The target was a bacterial GIY-YIG domain-containing protein.

Target sequence: MSKWSDWRPFPDPRSGSYLSAPFGIGVYELRNRGTGELVLYGKSKNVARRMSSILPPPLGAGTRNNLAKREYVLKHLAEIDYRTMACADEAAALAAEANLRSSNKYRFPT

Starting minibinder sequence: SPVERALKKIYKVIDSNDVNTGDKKIAILSESRFSLEDLKEIVRELKKRYDDFPVNAVIGIFRAYNREMGVLSPKEFKELRRFALSQ

All structures and binding outcomes described here came from computed models of the complex, not from measurements.

The first design substituted G to A at position 22, F to L at 53, N to P at 56 and R to K at 82, and predicted affinity rose sharply. Binder G22 had offered a backbone hydrogen bond to target S20, whereas alanine rested against target Y18 and S20. In a binder loop, F53 had only grazed target R49, but leucine hydrogen-bonded to it through the backbone and lay against target F23. Binder P56 gave up a hydrogen bond to target L59 while still touching it and reaching target S52. Position 82 stayed out of contact. Added nonpolar contact plausibly helped, although no single substitution could be credited. All four were carried forward in the running best.

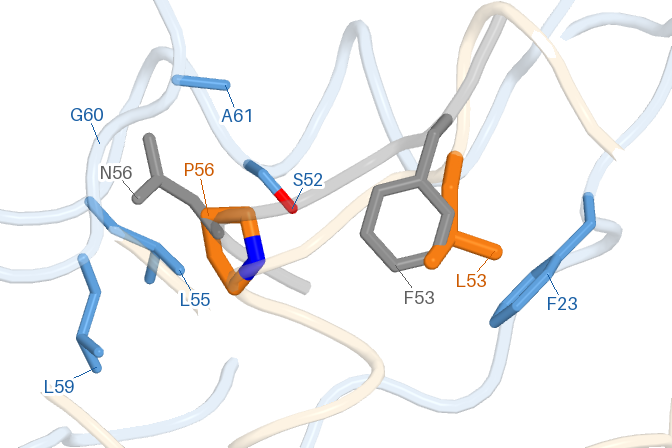
N to P at position 56 and F to L at 53 are shown near target F23, S52 and L59, with old side chains gray, new ones orange and target residues blue. The close-ups each come from a single predicted structure, whose polar contacts are dashed; only those that persist from model to model count as bonds in the text.

With Y to F at position 11, E to G at 31 and E to R at 45 swapped in, the design ended up a stronger predicted binder. These positions, in helices 1, 2 and 3, had no lasting contact with the target before or after, so the contacts did not explain the gain. This design became the running best.

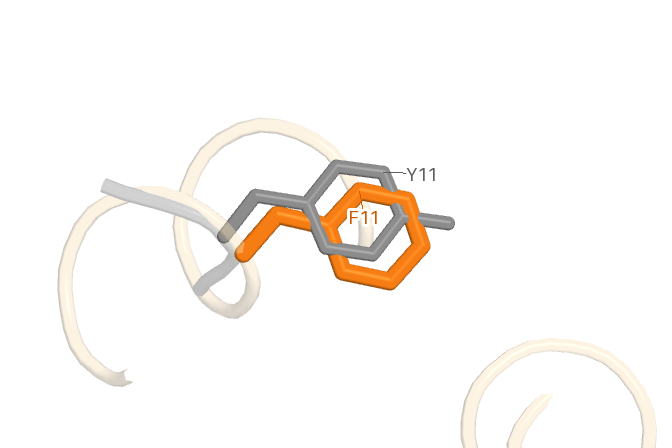
Y to F at position 11 is shown, with no target residue close enough to draw.

The substitution S to T at position 30 was expected to weaken binding. Neither side chain engaged the target from this site in helix 2, but binder N17 lost its hydrogen bond to target G24, and binder V19 left target S5. New contacts from binder N20 to target P22 and F23 apparently did not compensate, and serine was retained.

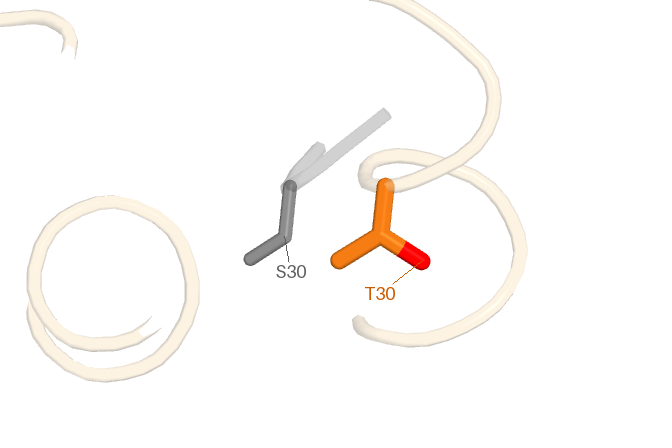
S to T at position 30 is shown, with no target residue in drawing range.

The binder with N to I at position 17, I to V at 26 and R to E at 67 was predicted to fall far short of the running best. Binder N17 had hydrogen-bonded to the backbone of target G24, I25 and C87, binder I26 had leaned on target Y18, and binder R67 had brushed target S15 and G16. The variant could not be placed reliably. Isoleucine cannot reproduce an amide's hydrogen bonds, which made position 17 a reasonable suspect.

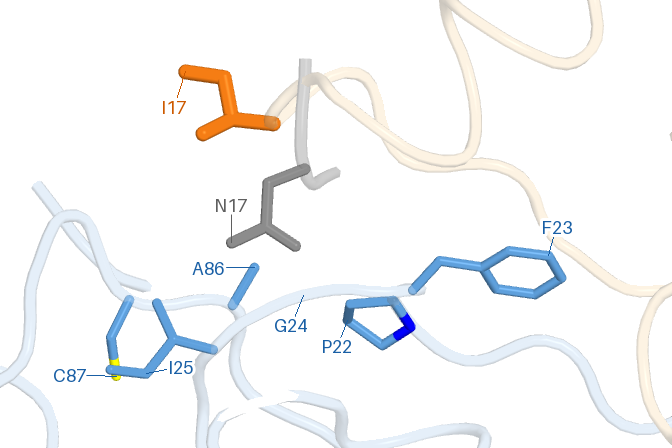
N to I at position 17 is laid onto the earlier design's pose, beside target G24, I25 and C87.

Carrying P to S at position 54, the binder was greatly impaired in modelled binding. This loop proline had nestled among target F23, A48 and R49. Serine kept the latter two and hydrogen-bonded to target S52, but lost the aromatic partner. A polar bond seemed a poor exchange for nonpolar contact between rings.

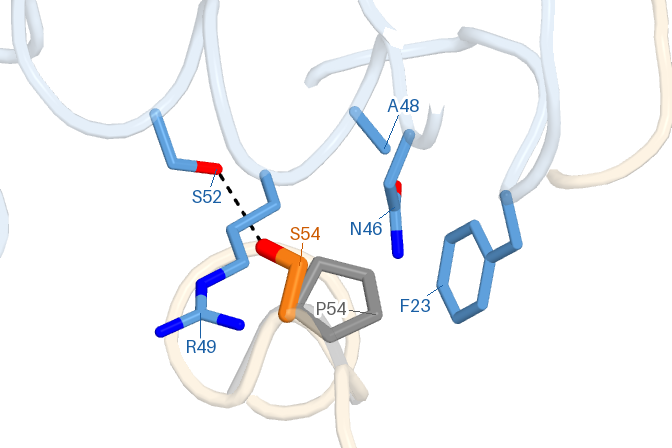
P to S at position 54 is shown with target F23, A48, R49 and S52.

The net result of P to D at position 54 was much poorer predicted binding. No trustworthy pose emerged, so the new contacts were unknown. Like serine, aspartate removed a rigid, nonpolar ring, suggesting that the site beside target F23 depended on proline's shape or its restraint of the loop.

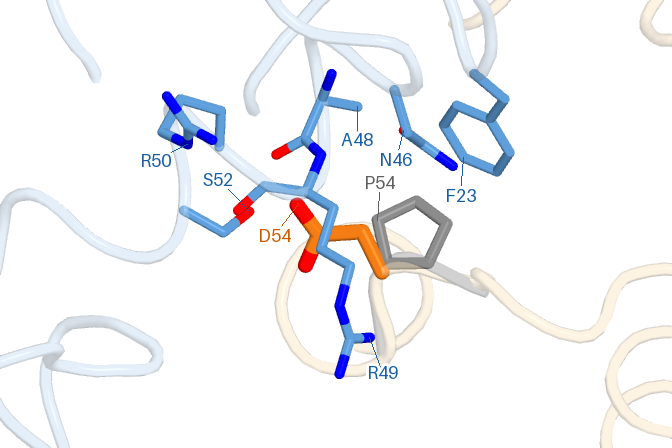
P to D at position 54 is laid onto the earlier design's pose, near target F23, A48 and R49.

After substitution of V to H at position 19, L to E at 53, P to Q at 54 and R to Y at 81, computed affinity dropped steeply. Binder V19 had touched target S5, M85 and A86, binder L53 and P54 had shared target F23, and binder R81 had skimmed target P58. The model found no dependable arrangement for the variant. Making nonpolar contact residues polar was a likely cause, though their effects could not be separated.

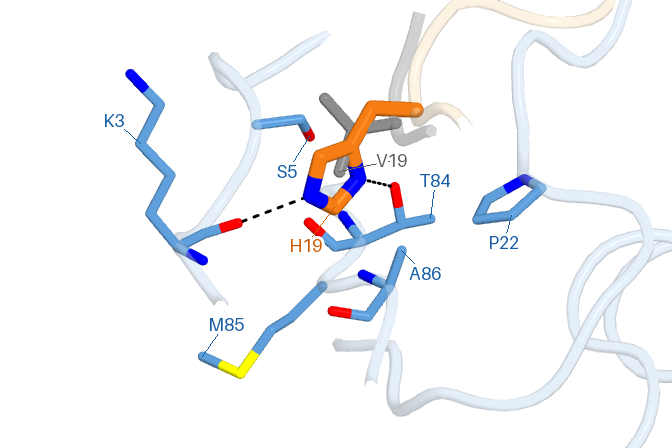
V to H at position 19 is shown with target S5, P22, M85 and A86.

Swapping in N to F at position 17 left a far weaker predicted binder, with no settled position on the target. Here the loop asparagine was replaced alone. Its hydrogen bonds to the backbone of target G24, I25 and C87 probably anchored the loop, a role that a bulky ring without polar groups could not fill.

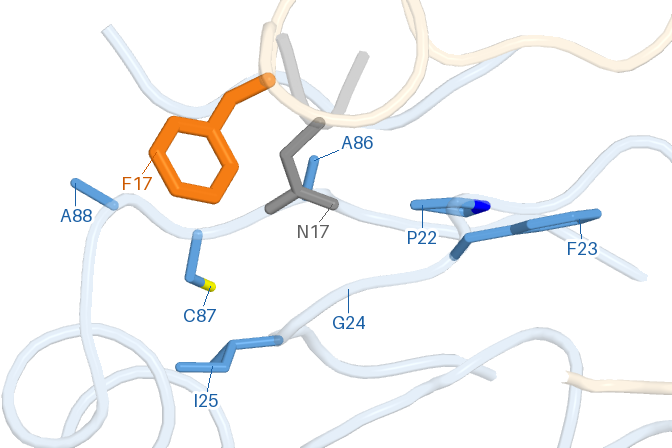
N to F at position 17 is shown with target G24, I25 and C87.

The model suggested that K to I at position 25 strengthened binding greatly. Lysine, in helix 2, had only grazed target F23, and isoleucine made no persistent contact. Nearby, however, binder V19, T21 and D23 gained contact with target P22, F23 and Y18, respectively, while binder A57 left target F23. The benefit may therefore have been indirect, arising from better seating of helix 2 and the preceding loop. This design became the running best.

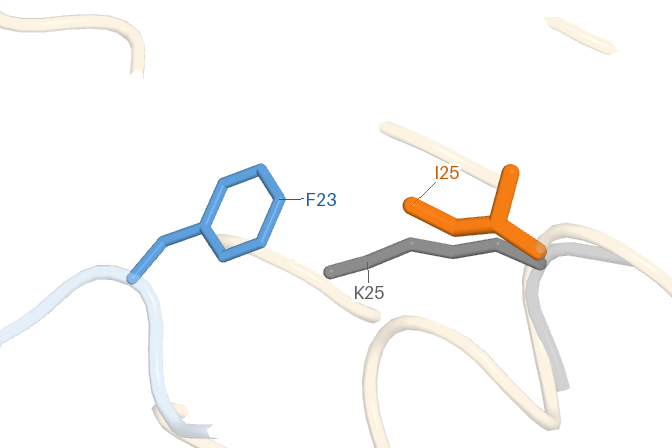
K to I at position 25 is shown with target F23.

The binder with D to E at position 52 roughly matched the running best in predicted binding. Glutamate no longer lay against target N46, but kept the backbone hydrogen bond to it and the contact with target R49. A bond made through the backbone can survive a change of side chain, which may explain the tolerance. The substitution was not kept.

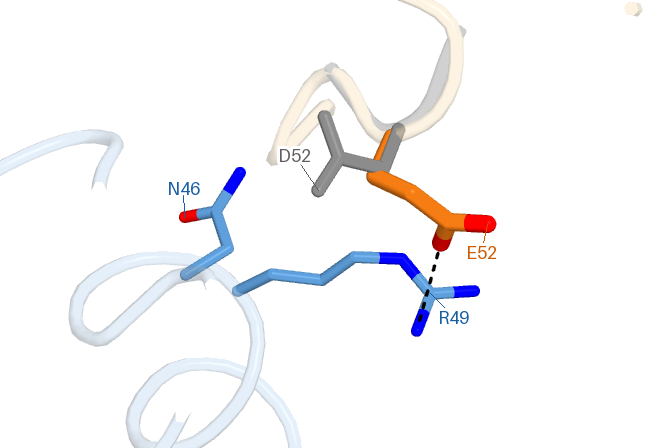
D to E at position 52 is shown with target N46 and R49.

Carrying T to S at position 21, D to K at 52, R to A at 63 and R to K at 67, the binder was essentially unchanged in predicted binding. Binder S21 stayed against target F23 and added hydrogen bonds to target S20 and A21, while binder K52 kept the backbone bond to target N46 despite the reversed charge. In helix 4, the arginines' hydrogen bonds to target P13 and S15 disappeared. Either these mattered little or gains offset losses, and the running best stood.

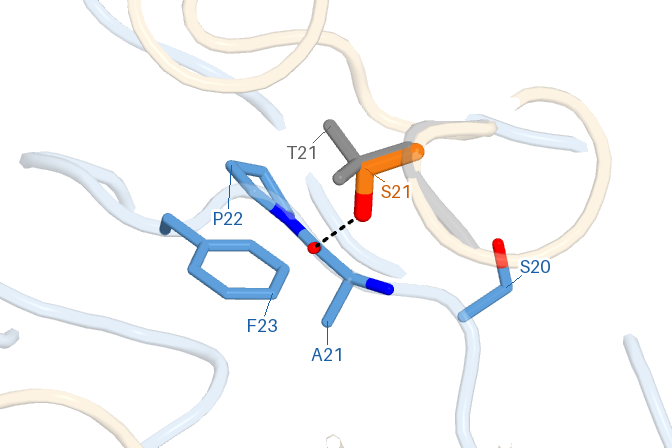
T to S at position 21 is shown with target S20, A21, P22 and F23.

For T to R at position 21, the outcome was far poorer computed binding. Arginine touched target F23, as threonine had, and also reached target P22. However, binder V19 lost its own contact with that proline, and binder A22 and D23 lost their backbone hydrogen bonds to target S20. The long side chain appeared to dislodge its neighbours.

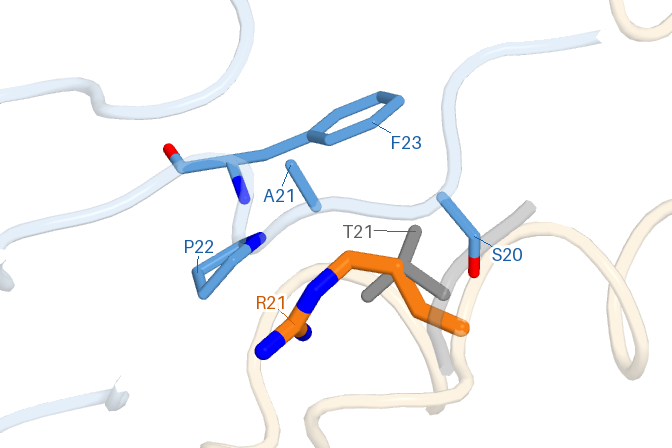
T to R at position 21 is shown beside target S20, P22 and F23.

With P to Y at position 56, predicted affinity stayed about level. Proline had contacted target S52 and L59 from helix 4, whereas tyrosine lay along target L59, G60 and A61. Binder R81 gained a hydrogen bond to target P58, but other contacts lapsed, including that of binder I59 with target L59. The exchange seemed even, and proline remained.

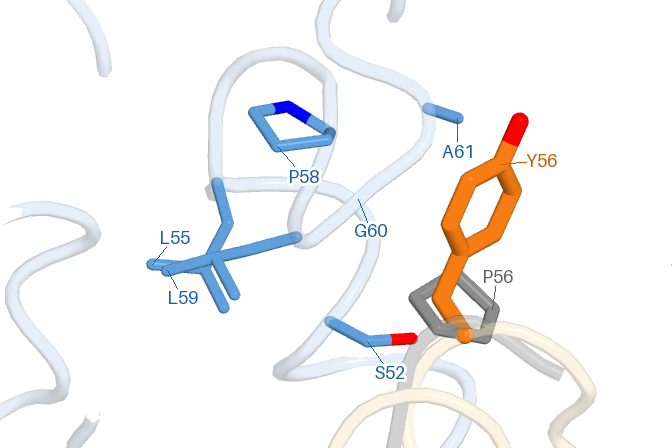
P to Y at position 56 is shown with target S52, L59, G60 and A61.

Once A to S at position 22, D to N at 23, D to E at 52 and V to E at 58 were swapped in, the design was a much weaker binder in the model. Binder S22 added a hydrogen bond to target L19, but neutral N23 lacked aspartate's salt bridge to target R8. Binder E58 lost valine's contact with target F23, and binder E52 held only its backbone bond to target N46. Since E52 alone had been tolerated, the lost charge pair and nonpolar contact were likelier causes.

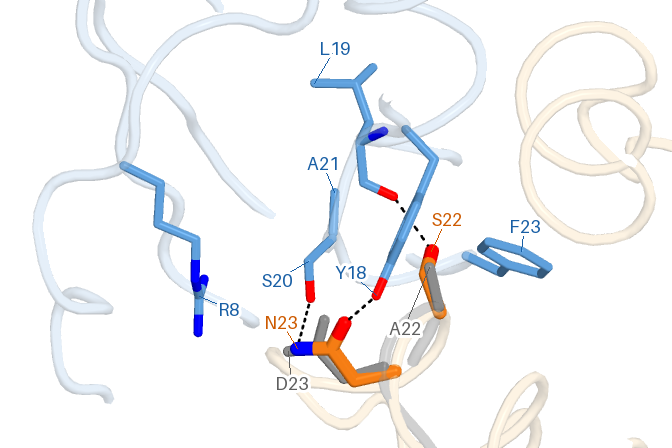
A to S at position 22 and D to N at 23 are shown with target R8, Y18, L19 and S20.

The substitution P to N at position 56 was expected to leave binding about the same. Asparagine touched target L59 but not target S52, and binder I59 lost its contact with target L59. Because this restored the starting residue, it suggested that proline had contributed little to the first design's gain. The running best was unchanged.

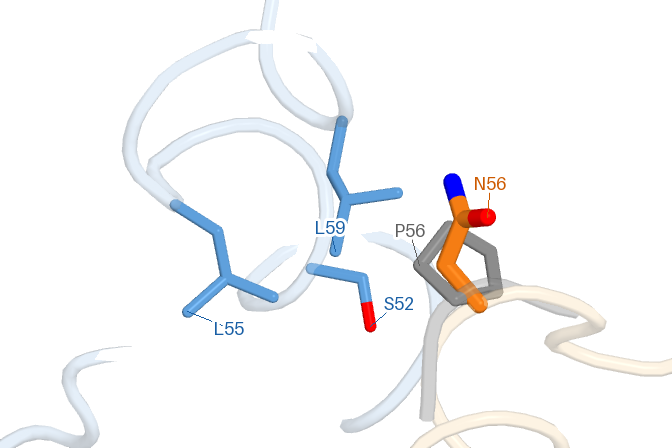
P to N at position 56 is shown with target S52, L55 and L59.

The binder with A to D at position 22, D to E at 23 and I to V at 59 was predicted to underperform the running best by a wide margin. Binder V59 still met target L59, and binder E23 kept the salt bridge to target R8 but lost its hold on target Y18. Binder D22 hydrogen-bonded to target A21 while placing a charge against that tyrosine. The salt bridge alone was apparently insufficient, and the fit around target Y18 may have mattered too.

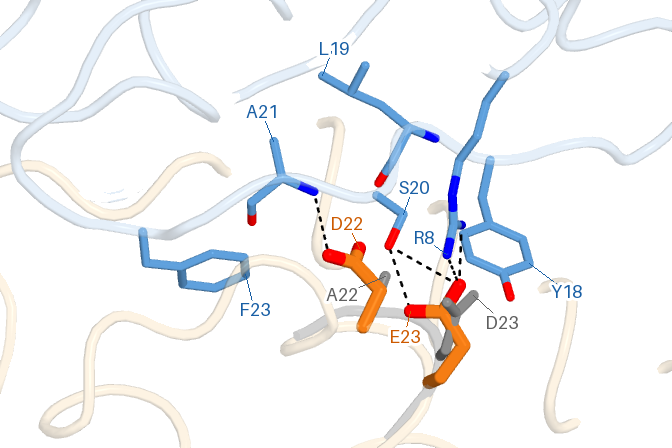
A to D at position 22 and D to E at 23 are shown with target R8, Y18, S20 and A21.

Carrying N to M at position 17, T to Q at 21, R to L at 63 and R to Y at 67, the binder was severely impaired in predicted binding. Binder M17, Q21, L63 and Y67 still touched target G24, F23, P13 and S15, respectively, but the hydrogen bonds from positions 17, 63 and 67 were gone. An earlier design had tolerated replacement of both arginines, so suspicion fell on the missing asparagine and perhaps the longer side chain at 21.

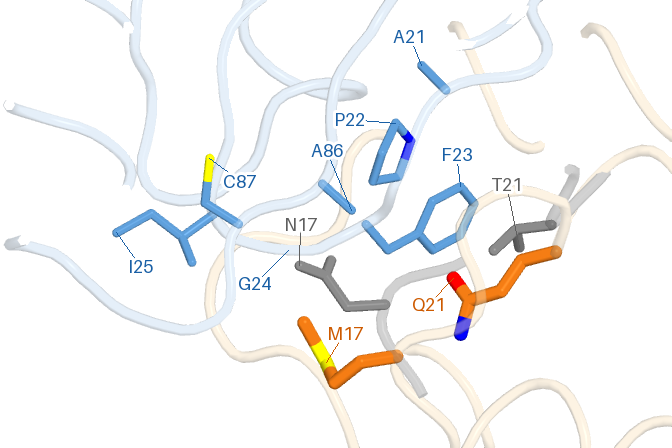
N to M at position 17 and T to Q at 21 are shown with target F23, G24, I25 and C87.

On balance, F to E at position 11 left modelled binding largely unaffected. Neither residue engaged the target from helix 1, which probably explained why so different a side chain was accepted. Binder L53 lost its backbone hydrogen bond to target R49 at no evident cost. Phenylalanine was retained.

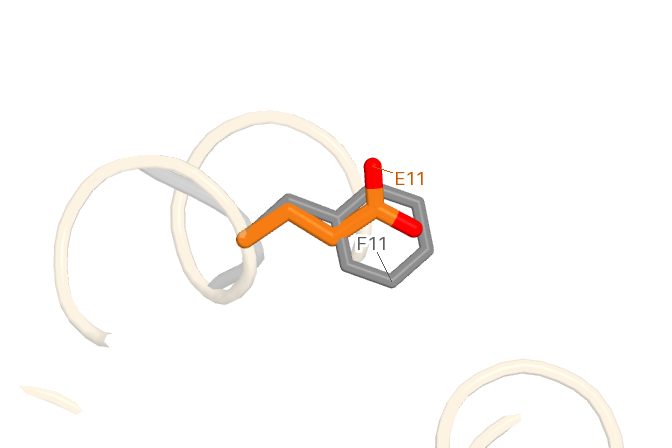
F to E at position 11 is shown, with no target residue near enough to appear.

With V to P at position 19, P to F at 56 and E to I at 68, computed affinity hardly moved. Binder P19 left target S5 and M85, but stayed against target P22 and formed a backbone hydrogen bond with target A21. Binder F56 shifted from target S52 and L59 to target A61, and position 68 remained out of contact. The new contacts seemed to serve about as well as the old, and the substitutions were not adopted.

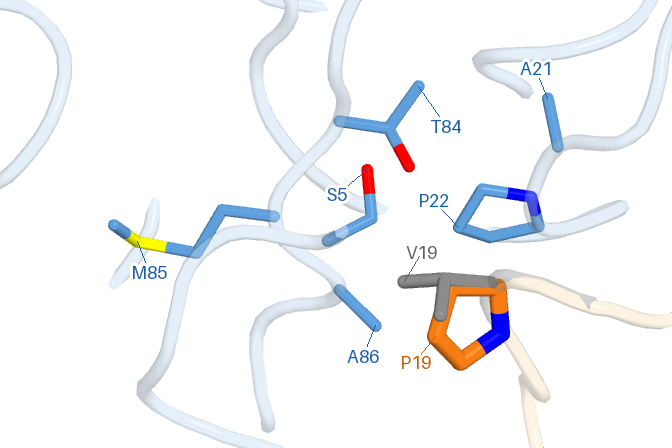
V to P at position 19 is shown with target S5, A21, P22 and M85.

The best design overall was the ninth, which had a confidently modelled interface and was predicted to bind far better than the start. It combined Y to F at position 11, G to A at 22, K to I at 25, E to G at 31, E to R at 45, F to L at 53, N to P at 56 and R to K at 82.

Final sequence: SPVERALKKIFKVIDSNDVNTADKIIAILSGSRFSLEDLKEIVRRLKKRYDDLPVPAVIGIFRAYNREMGVLSPKEFKELRKFALSQ

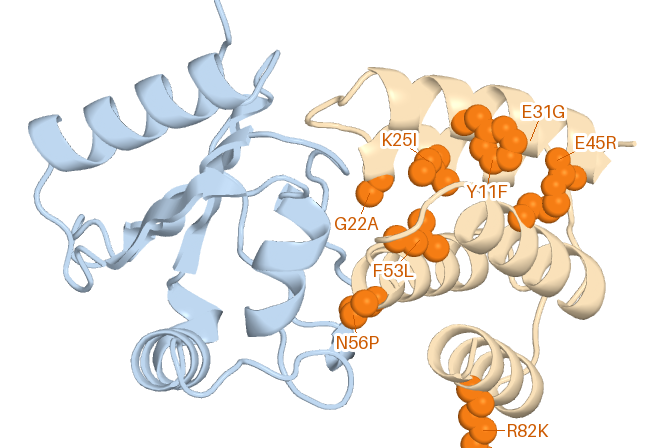
The whole final complex is shown with the target pale blue, the binder pale orange and the side chains that differ from the start as orange spheres.

Taken together, the predictions favored a binder that surrounded target F23 with nonpolar side chains, supplied by binder I14, L53, V58 and notably P54. They also favored precise polar partners: asparagine at binder position 17 for the target backbone at G24, I25 and C87, and probably aspartate at 23 for target R8 and Y18. Small residues suited binder positions 21 and 22, and isoleucine was preferred to lysine at 25 despite making no lasting contact. Binder positions 11, 52 and 56 accepted varied chemistry. The predictions argued against hydrophobic replacements at 17, arginine at 21 and polar replacements at 54. Less certainly, because the evidence came from combined substitutions, they also argued against altering the aspartate at 23 or placing acidic side chains at 22 and 58, next to the target's aromatic rings.